The target is an ArpU family transcriptional regulator from Ligilactobacillus saerimneri. Its site is an arginine-rich surface of helices and adjoining loops, and the binder is a 114-residue nanobody. No design here has been made or tested, and all structures and outcomes are computed predictions.

Target sequence: MGILGFRQVDQKATAKKVRKFFDDDFMLCVRKMNRRPQDLKSPQYDPQPKGNTIGNSSEEAIIEHIDLEEVYRAVAVAIRNCSRRSNLILVGRYLDGIPDSIMQERLGLEHTHYGESKNWALNEFADRVQAQLPSLDLHVYK

Starting nanobody: QVQLVESGGGLVQVGGSLRLSCVVSGSTSTNDLIGWYRQAPGKRREMVADIDDIGKTMYAGSVKGRFTISRDNAKKTSYLQMNNVKPEDTGVYYCRLIDYDDYWGQGTQVTVSS

In silico complex, binder last:
């Protein structure tokens, strides 16, 4: 337990789970919505429409089926709210499909520093996306 | 219409100190990544340091412990404090706003004399 009572996170395993989420679950989400990952880069998404908002009744809807719009919005807001270096890495790697070697060169980072920054970015995303959609917990706990 | 203007370059003796400034104009973003790069004659431009919007910094191994990057968001200014300078620190120093679109300043010359 940390000083604020949060469970301890295995950061490397969490980063791996977040990568799998982007590669599998998120890609399926955007395909089923007839959208592209790149569409999250636009700040033009609207606030969540009225309807199946997260709340007491929404917990039962989440259990029975996934609200794809809620997932899409939570991912968009989480990425946008990341620190700038994390945002650049997540957008480039997972929305634009830019390989790690090119992202590393673009950011001017030594190999080890890029790897550390990417793991930081993936863990920051896990924190922020859960804050937006509590049922979407991508952490791996120790 | 983003412009970056470096200043503070010049001649400095080995072991001395120098402070570079980068003023950003035309930017409305509060969520940015500012970097300092340098290029010595005949060499590639290399990253020296950067600082993100939350104050998290990165340094090249060759300057860690000697150089400090900082920012003053109210003045839209980034600083590179160079202490204990060495001859290999000689070069043109560039400010970079790292974004989806890259922005570079024109550079300021730093020359370390022995």
């Amino acid at each position: 337990m940390g000083i604020l009572g949060f469970r301890q996170v295995d950061q490397k395993a969490t980063a791996k789970k977040v990568r799998k989420f982007f590669d599998d679950d998120f890609m399926l989400c955007v395909r089923k919505m007839n959208r592209r990952p790149q569409d999250l880069k636009s700040p033009q998404y609207d606030p969540q429409p009225k309807g199946n908002t997260i709340g007491n009744s929404s917990e039962e809807a989440i259990i029975e089926h996934i609200d794809l719009e809620e997932v899409y919005r939570a991912v968009a807001v989480a990425i946008r709210n990341c620190s700038r270096r994390s945002n650049l890495i997540l957008v480039g790697r997972y929305l634009d499909g830019i390989p790690d070697s090119i992202m590393q060169e673009r950011l001017g980072l030594e190999h080890t520093h890029y790897g550390e920054s990417k793991n930081w970015a993936l863990n920051e995303f896990a924190d922020r996306v859960q804050a937006q959609l509590p049922s979407l917990d991508l952490h791996v706990y120790k | 219409q983003v412009q970056l203007v470096e200043s503070g370059g010049g001649l400095v003796q080995v072991g001395g100190s120098l402070r570079l400034s980068c003023v950003v104009s035309g930017s409305t973003s509060t969520n940015d990544l500012i970097g300092w790069y340098r290029q010595a004659p005949g060499k590639r431009r290399e990253m020296v340091a950067d600082i993100d919007d939350i104050g998290k910094t990165m340094y090249a191994g060759s300057v860690k412990g000697r150089f400090t990057i900082s920012r003053d968001n109210a003045k839209k200014t980034s600083y590179l404090q160079m202490n204990n300078v060495k001859p290999e620190d000689t070069g043109v120093y560039y400010c970079r706003l790292i974004d989806y679109d890259d922005y570079w300043g024109q550079g300021t010359q730093v020359t370390v004399s022995s």

Numbering runs sequentially along each chain and follows no antibody scheme. One part of the target's site spans R80 to L88, and the other comprises R106 to E110, H113, S117 and W120. Each trial applies one or more swaps to the incumbent, the best nanobody so far.

Trial 1 combines N31→R in CDR1 with K56→Q in CDR2. The backbones of N31 and K56 hydrogen-bond to target R84 and R85, respectively, and K56 rests against target W120. With these swaps, the binder is predicted to bind less tightly. R31 bonds to the target backbone at R80 and C82, and Q56 bonds to W120, but both original bonds disappear, along with backbone bonds to target R106 and E110. These losses may outweigh the gains, and the starting design stays.

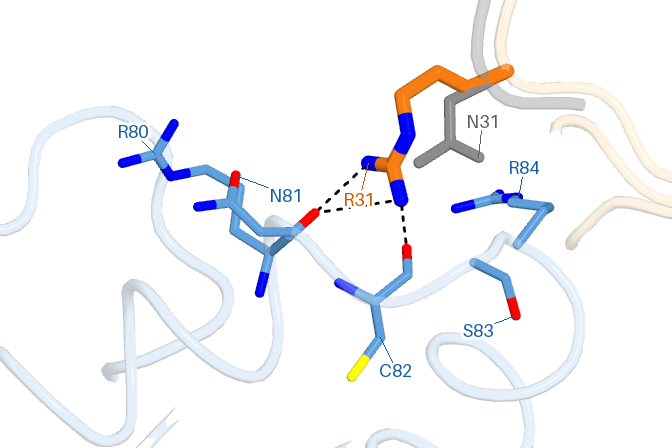
N31→R beside target R80 to R84, with the old side chain gray, the new one orange and target residues blue. In every panel, a dashed line is a polar contact in that particular model; the discussion ignores those that don't recur across predictions.

Trial 2 pairs G55→E in CDR2 with I98→L in CDR3. G55 has no stable target contact, while I98 grazes target R84, L88 and L107. The calculations predict stronger binding. L98 settles against L88 and E55 makes no lasting contact, while binder L33 leaves R84 and binder D99 and Y100 lose their backbone bonds to target R106. Better nonpolar packing or added negative charge near a basic site could explain the gain. Both swaps are carried forward.

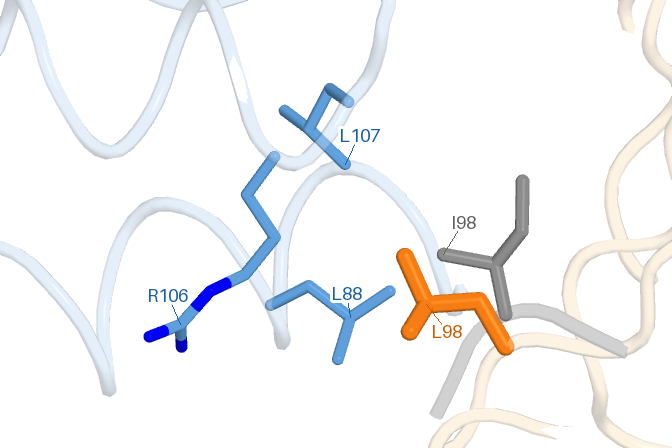
I98→L with target L88, R106 and L107.

Trial 3 introduces N31→T and R96→E. The N31 backbone bonds to target R84, and R96, in CDR3, bonds to the backbone of target R106. Against the incumbent, the variant is predicted to be a far poorer binder, and it is dropped. It cannot be placed reliably on the target. Glutamate cannot donate arginine's hydrogen bond, a plausible cause, although T31 may contribute.

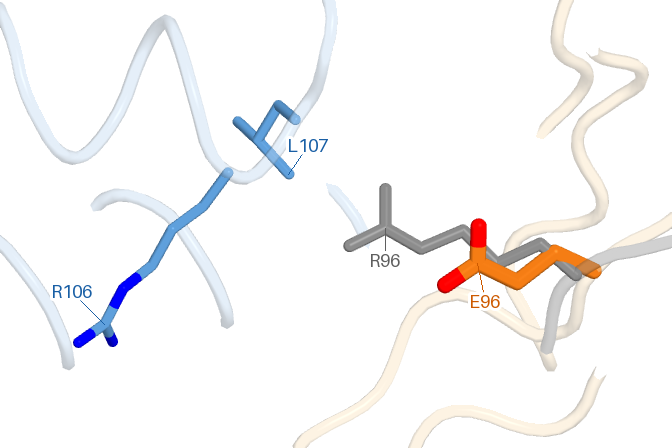
R96→E with target R106 and L107.

Trial 4 tests N31→R alone, at the position whose backbone bonds to target R84. The swap is predicted to roughly match the incumbent and is not kept. R31 retains that bond and adds others to the backbone of target R80 and C82, but its charge lies near R84, so repulsion may cancel the benefit. This casts suspicion on K56→Q in trial 1, though the background differs.

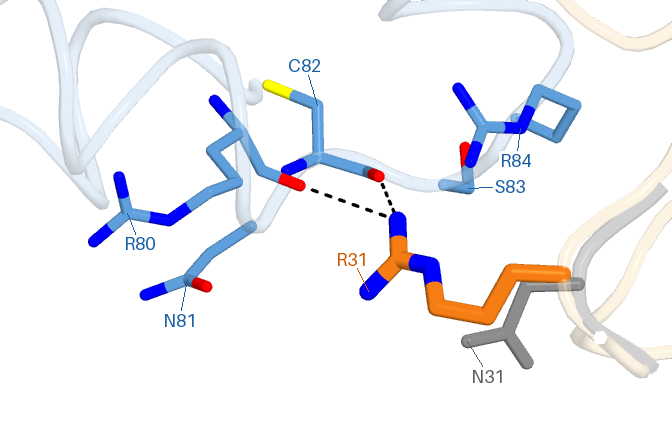
N31→R with target R80, C82 and R84.

Trial 5 makes D32→T in CDR1 and I54→T in CDR2. D32 only brushes target R84, and I54 lies against target S83. With both threonines, the modelled binder holds the target less tightly, so the incumbent stands. The contacts remain alike and offer no clear explanation, though the smaller, more polar T54 may pack less well.

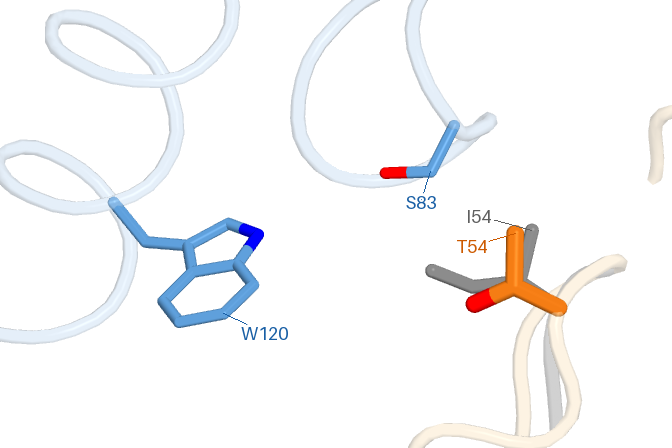
I54→T with target S83 and W120.

Trial 6 joins N31→H to D53→S. N31 bonds through its backbone to target R84, while D53, in CDR2, sits against target S83 and R84 and bonds to the R84 backbone. The pair is predicted to weaken binding greatly and is discarded. No dependable binding geometry emerges. Aspartate suits the exposed backbone NH groups at the start of a helix, and serine may be a poor substitute, but the two swaps are not separated.

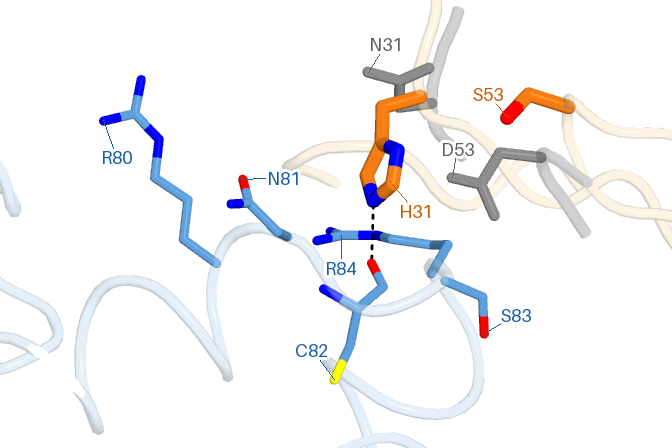
N31→H and D53→S with target R80 to R84.

Trial 7 applies I51→F to a CDR2 residue that scarcely reaches target R85. Relative to the incumbent, this is predicted to leave a much poorer binder, and it is set aside. Its position on the target is uncertain. The bulkier ring may disturb the nanobody's own packing and displace the neighbouring D50 and D52, which both form salt bridges with R85.

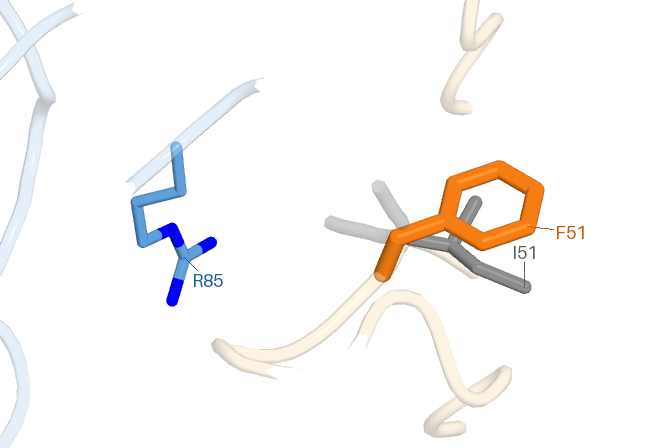
I51→F with target R85.

Trial 8 makes the single swap I54→V, where isoleucine leans on target S83. The variant is computed to underperform the incumbent, which remains. V54 still meets S83 but is one carbon smaller. Together with the threonine variant, this suggests that isoleucine's extra nonpolar bulk is useful here.

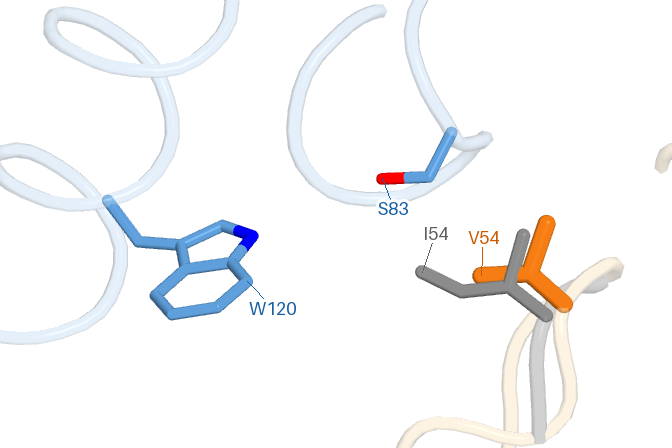
I54→V with target S83 and W120.

Trial 9 examines D32→Y, at a position in marginal contact with target R84. With tyrosine, the binder is expected to bind more tightly, and it becomes the incumbent. Y32 is just as peripheral, and binder Y100 loses a hydrogen bond to target N87, so the contacts do not explain the gain. An effect on the shape of CDR1 is possible.

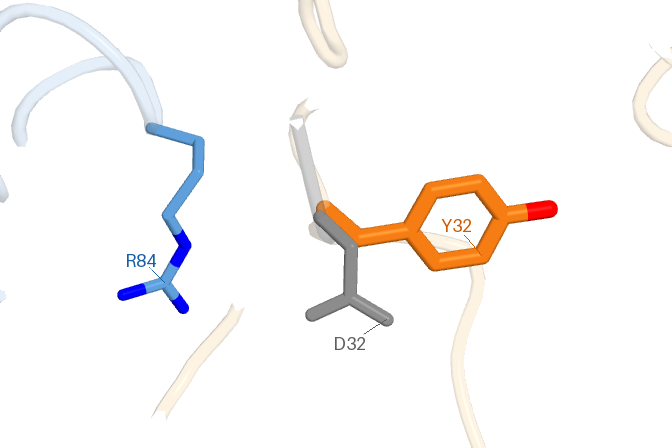
D32→Y with target R84.

Trial 10 combines D53→W with L98→E. D53 contacts target S83 and bonds to the backbone of target R84, and L98 rests on target L88. The calculations predict sharply weaker binding, and neither swap is kept. The complex cannot be modelled with confidence. Tryptophan may crowd a snug polar site, and glutamate would put a charge against a nonpolar side chain, so either could be responsible.

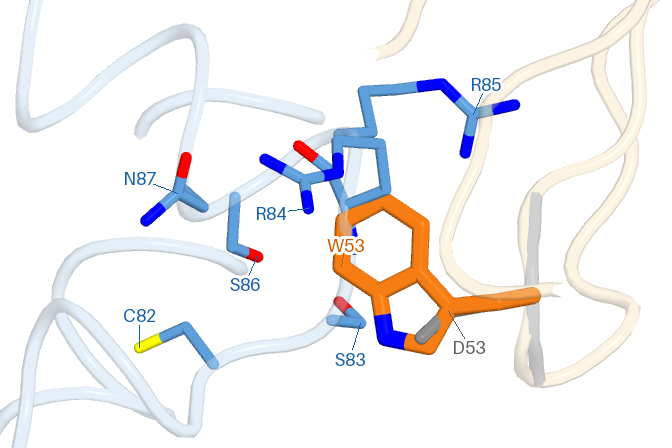
D53→W, laid onto the earlier design's pose, with target C82 to N87.

Trial 11 tests D52→S in CDR2, where aspartate lies against target R85 and forms a salt bridge with it. Against the incumbent, the predicted result is a far poorer binder, so D52 stays. No trustworthy pose is found. Serine is shorter and uncharged, which makes loss of the salt bridge the likely cause.

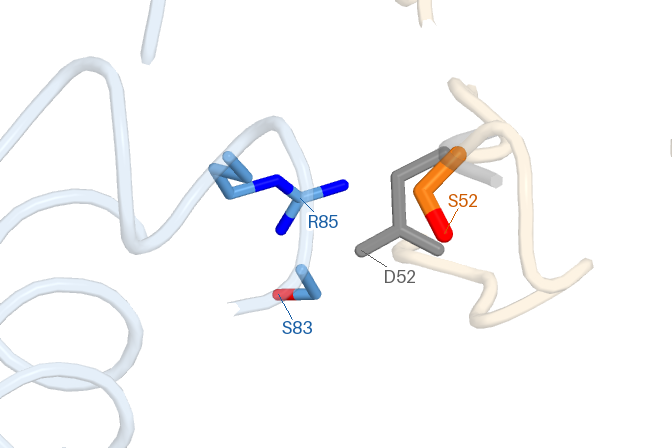
D52→S with target S83 and R85.

Trial 12 pairs N31→R with Y100→D in CDR3. N31 has its backbone bond to target R84, which Y100 by now only skims. This set is predicted to outperform the incumbent and replaces it. D100 forms a salt bridge with R84, while R31 keeps the backbone bond and again reaches the backbone of target R80 and C82. Since N31→R alone was neutral earlier, the gain plausibly comes from D100, either directly or by easing the repulsion between R31 and R84, but Y100→D is not tested alone.

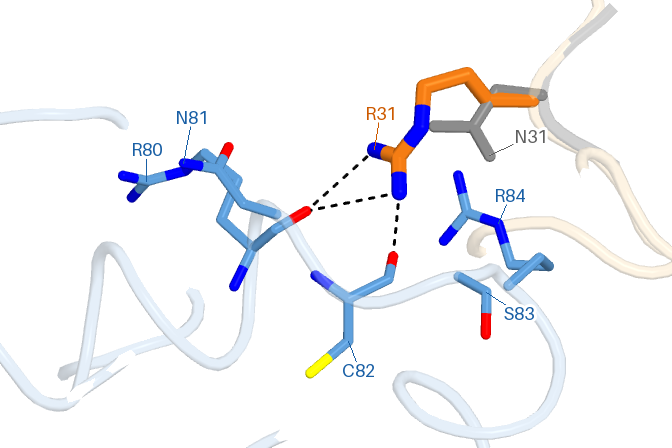
N31→R with the target segment R80 to R84.

Trial 13 introduces R31→W and T57→W. R31 bonds to target R80, C82 and R84, and T57, in CDR2, hardly touches target R85. With two tryptophans, the binder is predicted to bind about as tightly, and the incumbent is retained. W31 lies against target R80, R84 and N87 and keeps the bonds to C82 and R84, while W57 stays peripheral. Binder D52 loses its salt bridge and D53 its packing against R84, which may offset the new contacts.

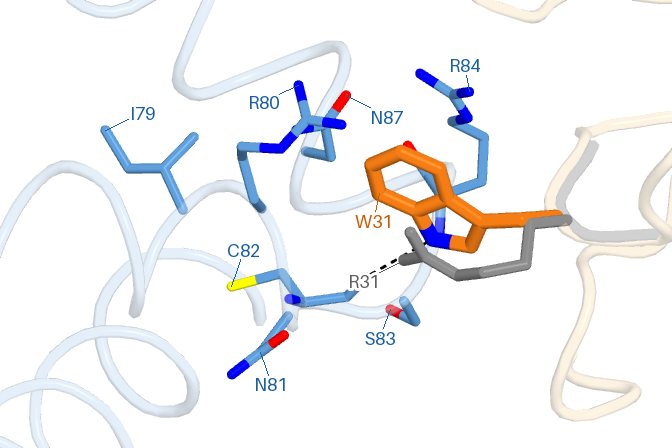
R31→W with target R80, C82, R84 and N87.

Trial 14 makes L98→F, where leucine sits against target L88. The swap is computed to weaken binding and is not adopted. F98 keeps that contact and also reaches target R106 and L107, and binder R31 no longer has its charge close to target R84. These seemingly helpful changes do not account for the outcome, though the rigid ring may fit less comfortably than leucine.

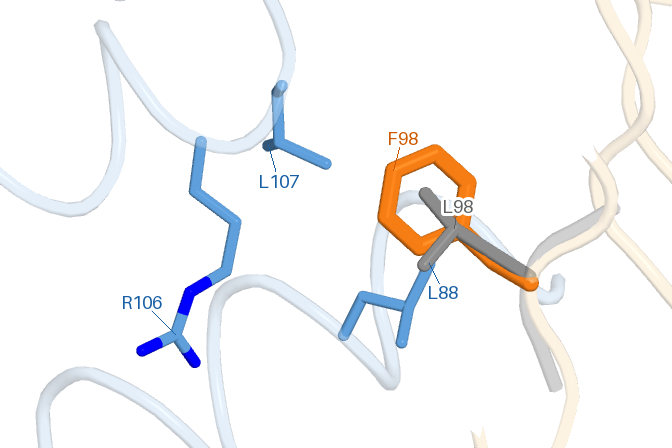
L98→F with target L88, R106 and L107.

Trial 15 combines R31→D with Y59→F. R31 bonds to target R80, C82 and R84, and Y59, in CDR2, grazes target H113. Against the incumbent, predicted binding is essentially unchanged, and neither swap is kept. D31 keeps the backbone bond to R84 and gains a salt bridge with it, but gives up the bonds to R80 and C82, perhaps an even exchange. F59 remains at the margin of H113.

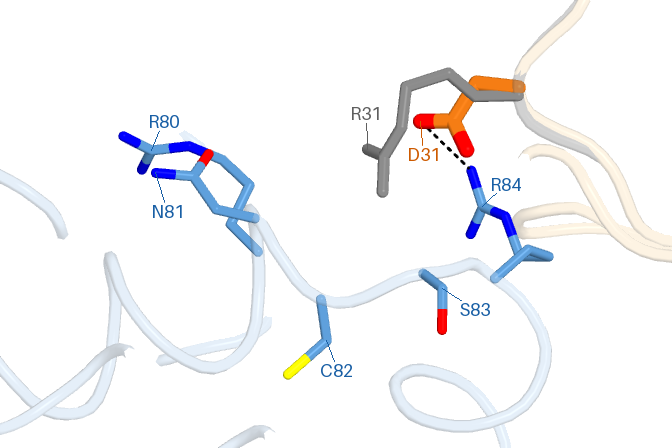
R31→D with target R80, C82 and R84.

The best design overall is that of trial 12, carrying N31→R, D32→Y, G55→E, I98→L and Y100→D. It is predicted to be a far better binder than the starting nanobody, and its interface is modelled with confidence.

Final nanobody: QVQLVESGGGLVQVGGSLRLSCVVSGSTSTRYLIGWYRQAPGKRREMVADIDDIEKTMYAGSVKGRFTISRDNAKKTSYLQMNNVKPEDTGVYYCRLLDDDDYWGQGTQVTVSS

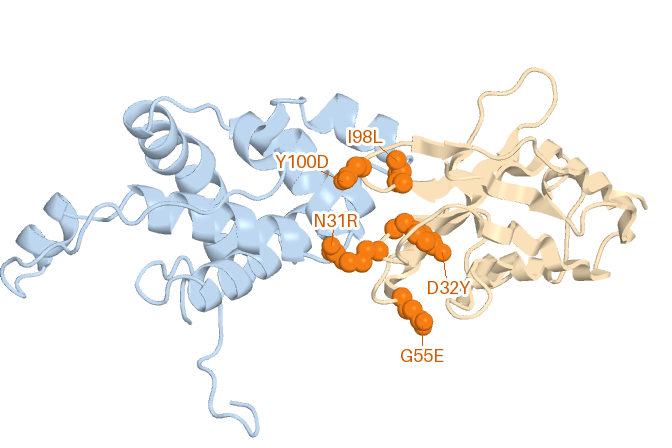
The final complex, with the target pale blue, the binder pale orange and side chains that differ from the start as orange spheres.

The predictions favor a binder that meets the target's arginines with acidic side chains: D50 and D52 at target R85, D100 at target R84, and D53 at the R84 backbone. They also favor medium-sized aliphatic residues, with I54 against target S83 and L98, alongside L33, against target L88. Binder R96 and K56 appear worth keeping, although each is changed only in a pair. Binder Y37, M47, M58 and G61 cover target L107 to H113 but are untested. Tyrosine is preferred to aspartate at binder position 32 for unclear reasons, and position 31 appears to accept arginine, tryptophan or aspartate.

The changes to avoid, by these predictions, are removing the acid at binder position 52 and probably 53, shrinking I54, and placing phenylalanine at 51 or 98. Glutamate at 96 or 98 is also suspect, so even on this basic surface an acid should probably not displace a hydrogen-bond donor or a nonpolar contact.